Substitutions in a nanobody against an Ostreococcus ribosomal protein L17-like protein

The target is the ribosomal protein L17-like protein from Ostreococcus.

Target sequence: MRSSTLRILASQLVTKGKVTTTLAKAMEVRKLADRLISMSKQGSVDARRRIRAYLDTDEAHTKVSVELAGRYMDQQGGYTRVTRSKRRSGDGAQLAVVEFVPSERSKTF

Starting nanobody, numbered sequentially rather than by an antibody scheme: EVQLVESGGGLVQAGGSLRLSCVASGITIKNLVMAWYRQPPGNERDWVATIFRKKTNYADSVKGRFTVSRDNAKNTLYLQMNSLEPEDTATYYCWDYLRDIWGQGTLVTVSS

In silico complex, binder last:
Amino acid sequence: MRSSTLRILASQLVTKGKVTTTLAKAMEVRKLADRLISMSKQGSVDARRRIRAYLDTDEAHTKVSVELAGRYMDQQGGYTRVTRSKRRSGDGAQLAVVEFVPSERSKTF
Amino acid sequence: EVQLVESGGGLVQAGGSLRLSCVASGITIKNLVMAWYRQPPGNERDWVATIFRKKTNYADSVKGRFTVSRDNAKNTLYLQMNSLEPEDTATYYCWDYLRDIWGQGTLVTVSS
């Protein structure tokens, strides 16, 4: 796993709401982002420690732990989508956009 | 400066009730993940309850007996403890998930 690249992309996705990269990296970033949101919904000391080990900025940690976890509180998975975009000049790599989907519902539990 | 201050602990007979309070200053707790933990004498801190917005979760050992709630106007987290048992004897701490901040704790002693 290319962890430093994926960490940077995940942090950008969390803080900016979307990120563009190669299709292969987009699929990996999507999985990581979904996992981070699922962990943040647990709200435990252990979950916090694991998230902070990956998202090292306060901005990214706050976004995932308060905004995104709250948005998707009543939803299991499916927090992000990957959309193919243009091919990159030069090497022709397939690019894709990873972004957060709108919450389908807001429920209190 | 962010502070969490617990109160409401004391000595209570088994079967009795107590309500713990955790007053927050320096932050607004309305949308935060907040939790209660407890540390029995000579043991590690154990999770008791978590509240995030309106969702609450409880440890199996306290489910049905304890209720976590918050009063946003008073910026205060509560733990209502009913049907207390000697095994509930511990120092109870409130915890702010986002900032990893603990209160100083309040001692609850349940006598048989």

All structures and binding effects here are computed estimates that experiments would have to confirm.

What is the verdict on changing the binder's aspartate 100 to valine, in CDR3? Strongly detrimental, by prediction. In the starting design, which serves as the template until a candidate improves on it, Asp100 lies against target Arg48 and forms a salt bridge with it. Valine has no charge to offer, a likely reason why this candidate cannot be placed reliably on the target.

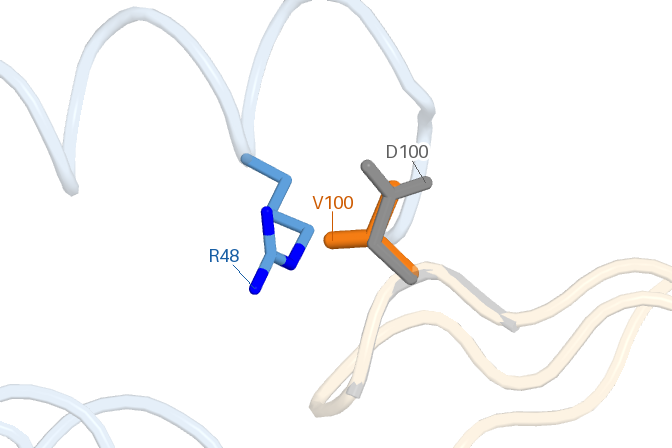
Aspartate 100 to valine, overlaid on the template's pose near target Arg48, with the old side chain gray, the new one orange and target residues blue. These views use one predicted model apiece and draw its polar contacts as dashes; the text follows the consensus of the predictions, so the two can differ.

Does changing leucine 98 to tyrosine, also in CDR3, make a better or a worse binder? A much worse one is predicted. Binder Leu98 touches target Thr62 and Val66 and makes a backbone hydrogen bond to Arg48. The candidate has no dependable bound structure, but a larger ring with a polar tip may fit poorly against that helix.

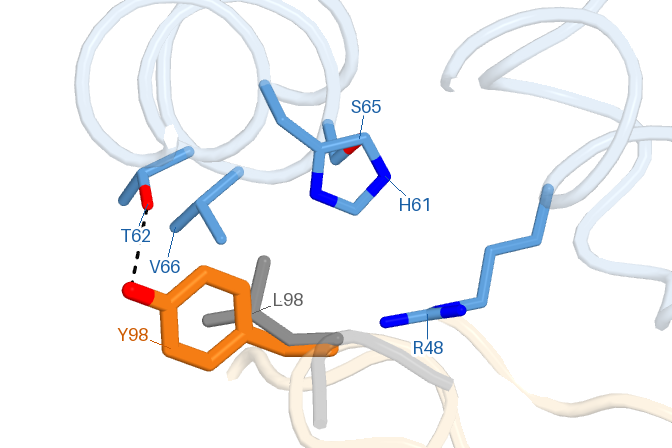
Leucine 98 to tyrosine, with target Arg48, Thr62 and Val66.

Is it true that changing the binder's aspartate 100 to tyrosine would leave binding unaffected? No, predicted binding drops sharply, and no clear binding mode emerges. An aromatic ring can stack on arginine, but here it appears no more able than valine to replace the salt bridge to target Arg48.

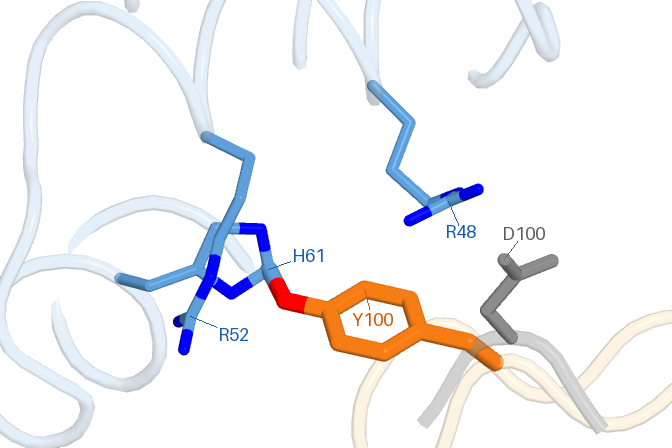
Aspartate 100 to tyrosine, with target Arg48, Arg52 and His61.

Would changing the binder's leucine 98 to phenylalanine help or hurt? It hurts the modelled interaction badly, leaving the nanobody's placement uncertain. Phenylalanine lacks tyrosine's hydroxyl and still fails, which suggests that the ring's bulk or shape is the trouble beside target Thr62 and Val66.

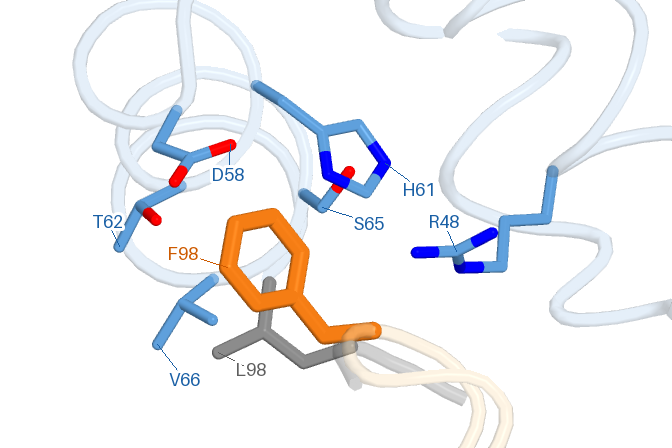
Leucine 98 to phenylalanine, overlaid on the template's pose near target Arg48, Thr62 and Val66.

Is binding preserved on changing CDR3's tyrosine 97 to phenylalanine? Preserved and improved, by prediction, so this candidate becomes the template. Binder Tyr97 rests against target Gly43, Arg48 and Ser65, with a backbone hydrogen bond to Arg48. Phenylalanine keeps all of these and adds Ser40, Ser44, Ala47 and Ile51, although binder Phe52 loses touch with target Met73. Without a hydroxyl to accommodate, the ring seems to settle more closely into a partly nonpolar recess.

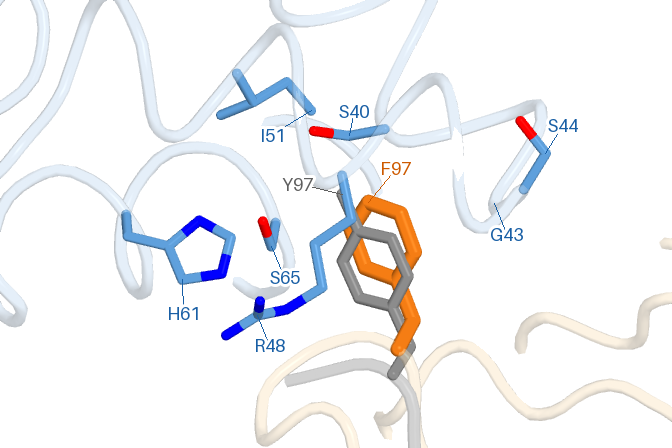
Tyrosine 97 to phenylalanine, with target Ser40, Gly43, Arg48, Ile51 and Ser65.

Imagine the template with just one substitution, valine 33 to tyrosine in CDR1. How would its affinity compare? It is predicted to be lower. Valine touches only target Gly43, and tyrosine adds hydrogen bonds to the backbone of Lys41 and Gln42. Binder Phe52 also gains target Val66 and Met73, and binder Lys55 forms a salt bridge with target Asp74. However, binder Tyr37 loses its packing and hydrogen bond with target Val45, and binder Arg53 leaves Met73. These losses may outweigh the gains.

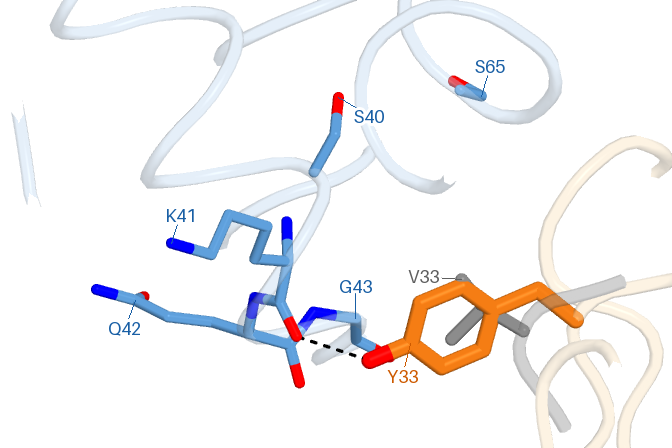
Valine 33 to tyrosine, with target Lys41, Gln42 and Gly43.

What is the verdict on changing the binder's phenylalanine 97 to leucine? Highly detrimental to predicted binding, with no trustworthy complex. Leucine is hydrophobic too, but probably cannot reproduce the flat ring's broad contact with target Gly43, Arg48, Ser65 and their neighbors.

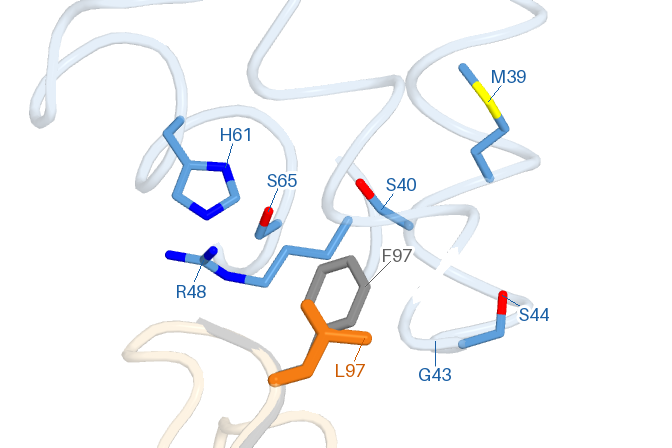
Phenylalanine 97 to leucine, overlaid on the template's pose near target Gly43, Arg48 and Ser65.

Would changing CDR3's tryptophan 95 to tyrosine give a better or a worse binder? A far worse one, as computed. Binder Trp95 covers target Ser44, Val45 and Arg48. Tyrosine's smaller ring may be unable to span that patch, though the candidate's placement is too uncertain to show it.

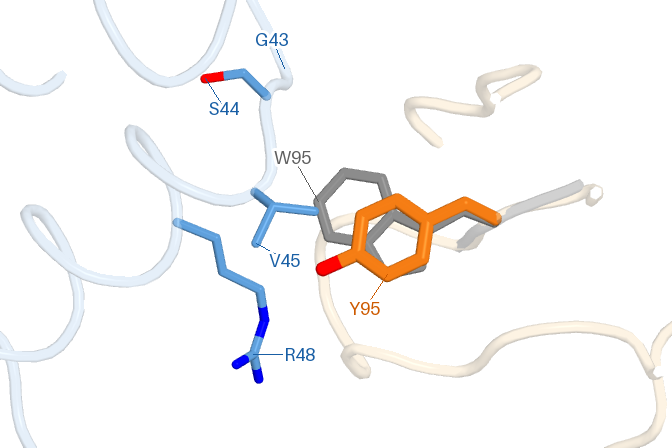
Tryptophan 95 to tyrosine, overlaid on the template's pose near target Ser44, Val45 and Arg48.

Is it true that changing the binder's phenylalanine 97 to valine makes no difference? No, binding is expected to fall steeply, and no convincing bound arrangement appears. Valine is much shorter and would presumably leave the space between target Gly43, Arg48 and Ser65 partly empty.

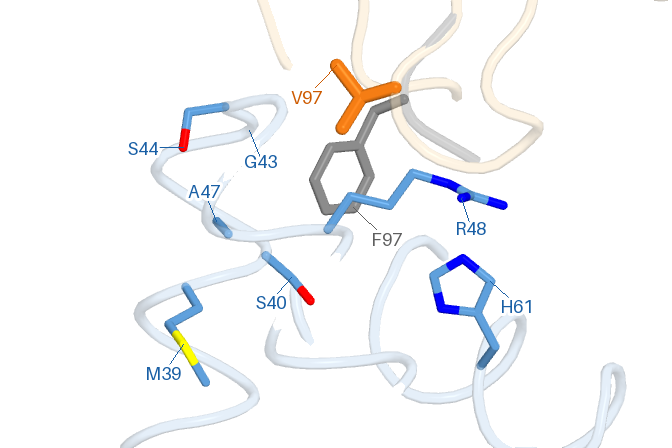
Phenylalanine 97 to valine, overlaid on the template's pose near target Gly43, Ala47 and Arg48.

Would changing the binder's phenylalanine 97 to tryptophan help or hurt? It is predicted to hurt greatly. There are no reliable new contacts to inspect, but aromatic character alone seems insufficient: the double ring may be too large for the recess beside target Arg48.

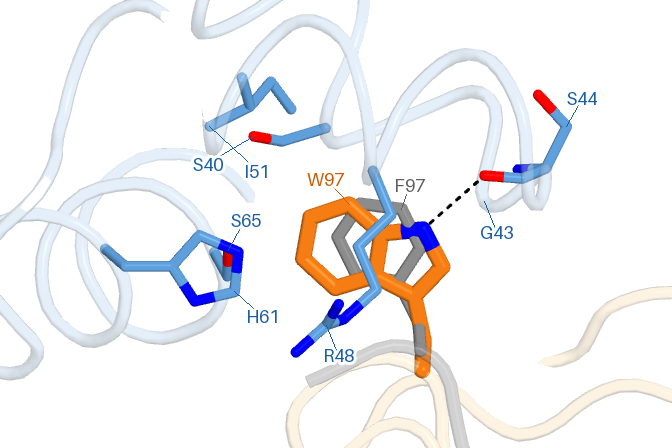
Phenylalanine 97 to tryptophan, with target Gly43, Arg48, Ile51 and Ser65.

Does binding survive changing the binder's phenylalanine 97 to isoleucine? No, predicted binding is much reduced, and the docking is again uncertain. As with leucine and valine, a branched aliphatic chain appears to be a poor stand-in for a flat ring against target Gly43 and Arg48.

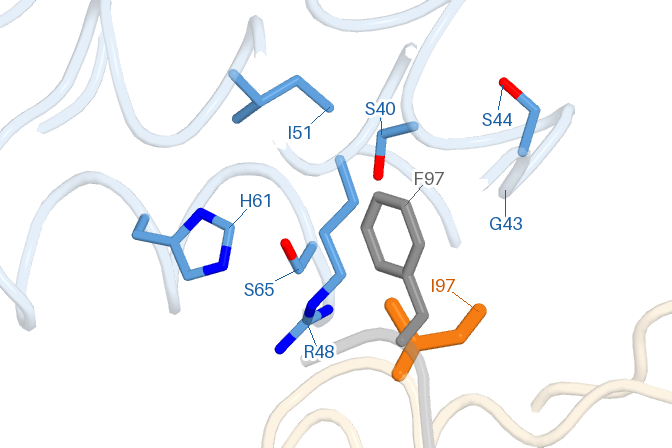
Phenylalanine 97 to isoleucine, with target Gly43, Arg48, Ile51 and Ser65.

Suppose a candidate differs from the template only by arginine 53 to valine, in CDR2. How would its affinity compare? Predicted affinity is roughly unchanged, and the template stays. Arginine touches target Gly70 and Met73, whereas valine makes no lasting contact. Binder Thr50 and Phe52 now meet target Gly43, with Thr50 hydrogen-bonding to its backbone. Meanwhile Phe52 loses target Ala69 and Gly70, and binder Phe97 loses target Ala47. The gains and losses may simply cancel.

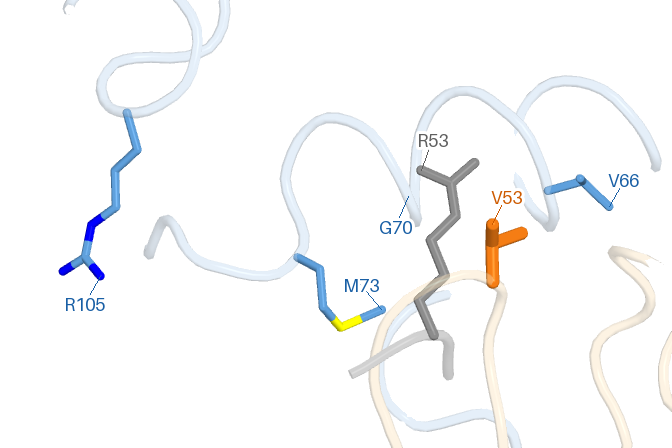
Arginine 53 to valine, with target Val66, Gly70 and Met73.

What is the verdict on changing CDR1's valine 33 to tryptophan? Beneficial, by prediction, and the substitution joins the template. Tryptophan keeps valine's contact with target Gly43, extends to Lys41, Gln42 and Met73, and hydrogen-bonds to the backbone of Ser40 and Ser65. Binder Leu32 and Phe52 gain target Val66, and Phe52 regains Met73. In exchange, binder Arg53 loses Met73, and binder Phe97 loses target Ala47 and Ile51. The broad indole probably helps by bridging two stretches of the target, where valine and tyrosine reach only one.

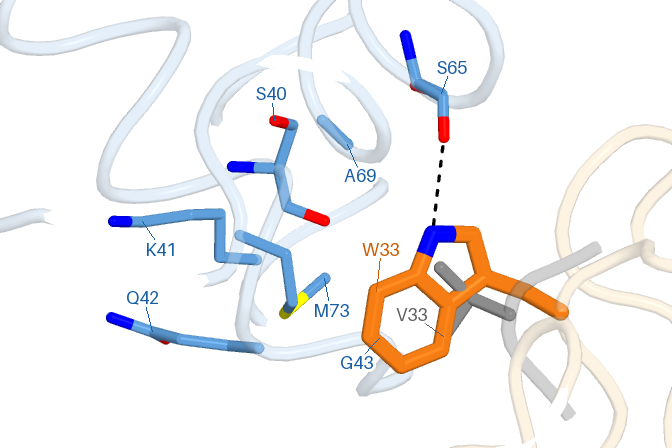
Valine 33 to tryptophan, with target Lys41, Gln42, Gly43, Ser65 and Met73.

Does changing CDR2's lysine 55 to tyrosine make a better or a worse binder? A better one is predicted, and it becomes the template. Binder Lys55 by now touches target Met73 and forms a salt bridge with Asp74. Tyrosine lies against both loop residues and hydrogen-bonds to Asp74. The wider packing apparently more than repays the loss of the charge pair and of binder Trp33's hydrogen bond to target Ser40.

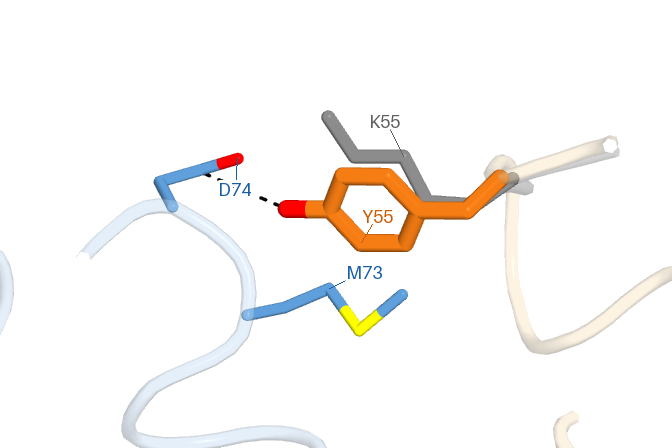
Lysine 55 to tyrosine, with target Met73 and Asp74.

Is it true that changing the binder's phenylalanine 97 to tyrosine, its original residue, would leave binding unaffected? No, predicted binding rises, and the template takes the substitution. In this setting both rings contact target Gly43, Arg48, His61 and Ser65 and keep the backbone hydrogen bond to Arg48. Tyrosine adds hydrogen bonds to His61 and Ser65, which it lacks in the starting design. The intervening substitutions at binder positions 33 and 55 may have seated the ring where its hydroxyl finds partners, though no candidate separates their roles in this.

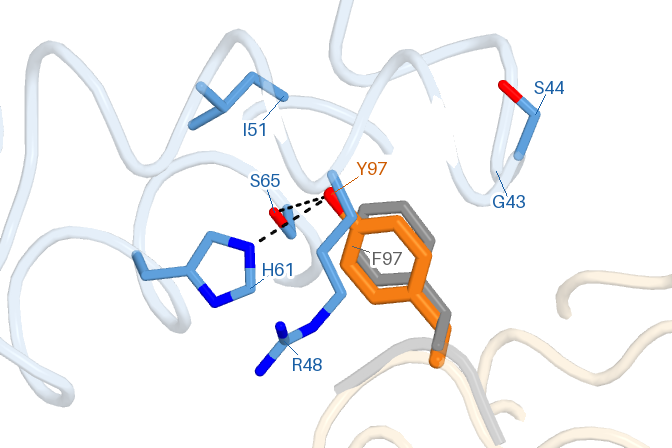
Phenylalanine 97 to tyrosine, with target Gly43, Arg48, His61 and Ser65.

Would changing the binder's tryptophan 33 to arginine help or hurt? It hurts, in the computed comparison. Arginine touches target Lys41 and Gly43 and hydrogen-bonds to the backbone of Ser40 and Lys41, but gives up tryptophan's contacts with Gln42, Ser65 and Met73. Binder Leu32 and Leu98 also part from target Val66. A slender, charged chain seems unable to bridge the site as the indole does.

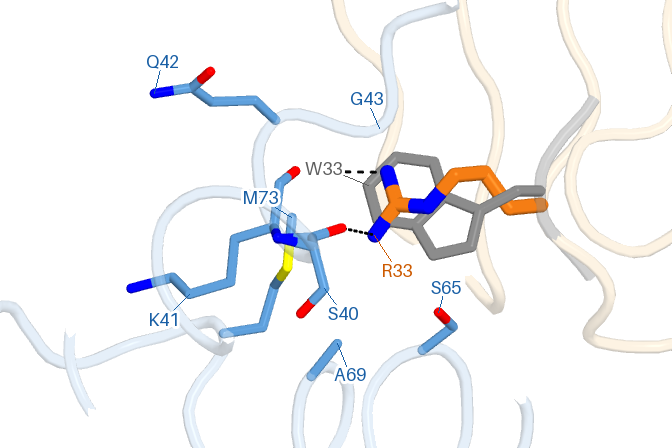
Tryptophan 33 to arginine, with target Ser40, Lys41, Gly43, Ser65 and Met73.

Is binding preserved on changing the binder's tyrosine 55 to leucine? No, it is predicted to weaken. Leucine still touches target Met73 but loses both the packing and the hydrogen bond with Asp74, which suggests that hydrophobic contact is only part of tyrosine's contribution.

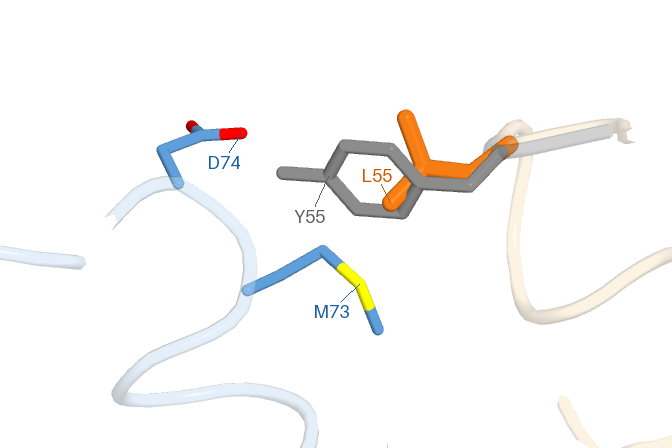
Tyrosine 55 to leucine, with target Met73 and Asp74.

The best design overall carries valine 33 to tryptophan and lysine 55 to tyrosine, with position 97 back at tyrosine. It is predicted to bind far better than the starting nanobody, and its interface is modelled with confidence.

Final sequence: EVQLVESGGGLVQAGGSLRLSCVASGITIKNLWMAWYRQPPGNERDWVATIFRKYTNYADSVKGRFTVSRDNAKNTLYLQMNSLEPEDTATYYCWDYLRDIWGQGTLVTVSS

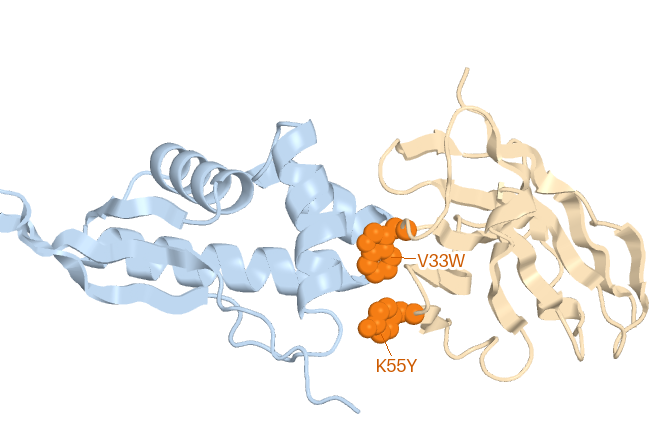
The final complex, with the target pale blue, the binder pale orange and the side chains that differ from the start as orange spheres.

What does this target want from a binder? The predictions favor a CDR3 gathered around target Arg48: tryptophan at 95, a single aromatic ring at 97, leucine at 98 and negatively charged aspartate at 100. Tyrosine is preferred at 97 when it can hydrogen-bond to target His61 and Ser65, and phenylalanine in the starting background. They also favor tryptophan at binder position 33, reaching from target Gly43 to Met73, and a ring with a hydrogen bond donor at 55, facing target Asp74. Binder Phe52 covers the target helix around Val66, and framework Tyr37 and Trp102 cover target Val45, while binder position 53 tolerates valine.

The predictions argue against removing the binder's charge at 100, shrinking the ring at 95, putting a ring at 98, or using an aliphatic residue or tryptophan at 97. Less severely, they disfavor leucine at 55 and tyrosine or arginine at 33, where new hydrogen bonds come at the expense of packing elsewhere.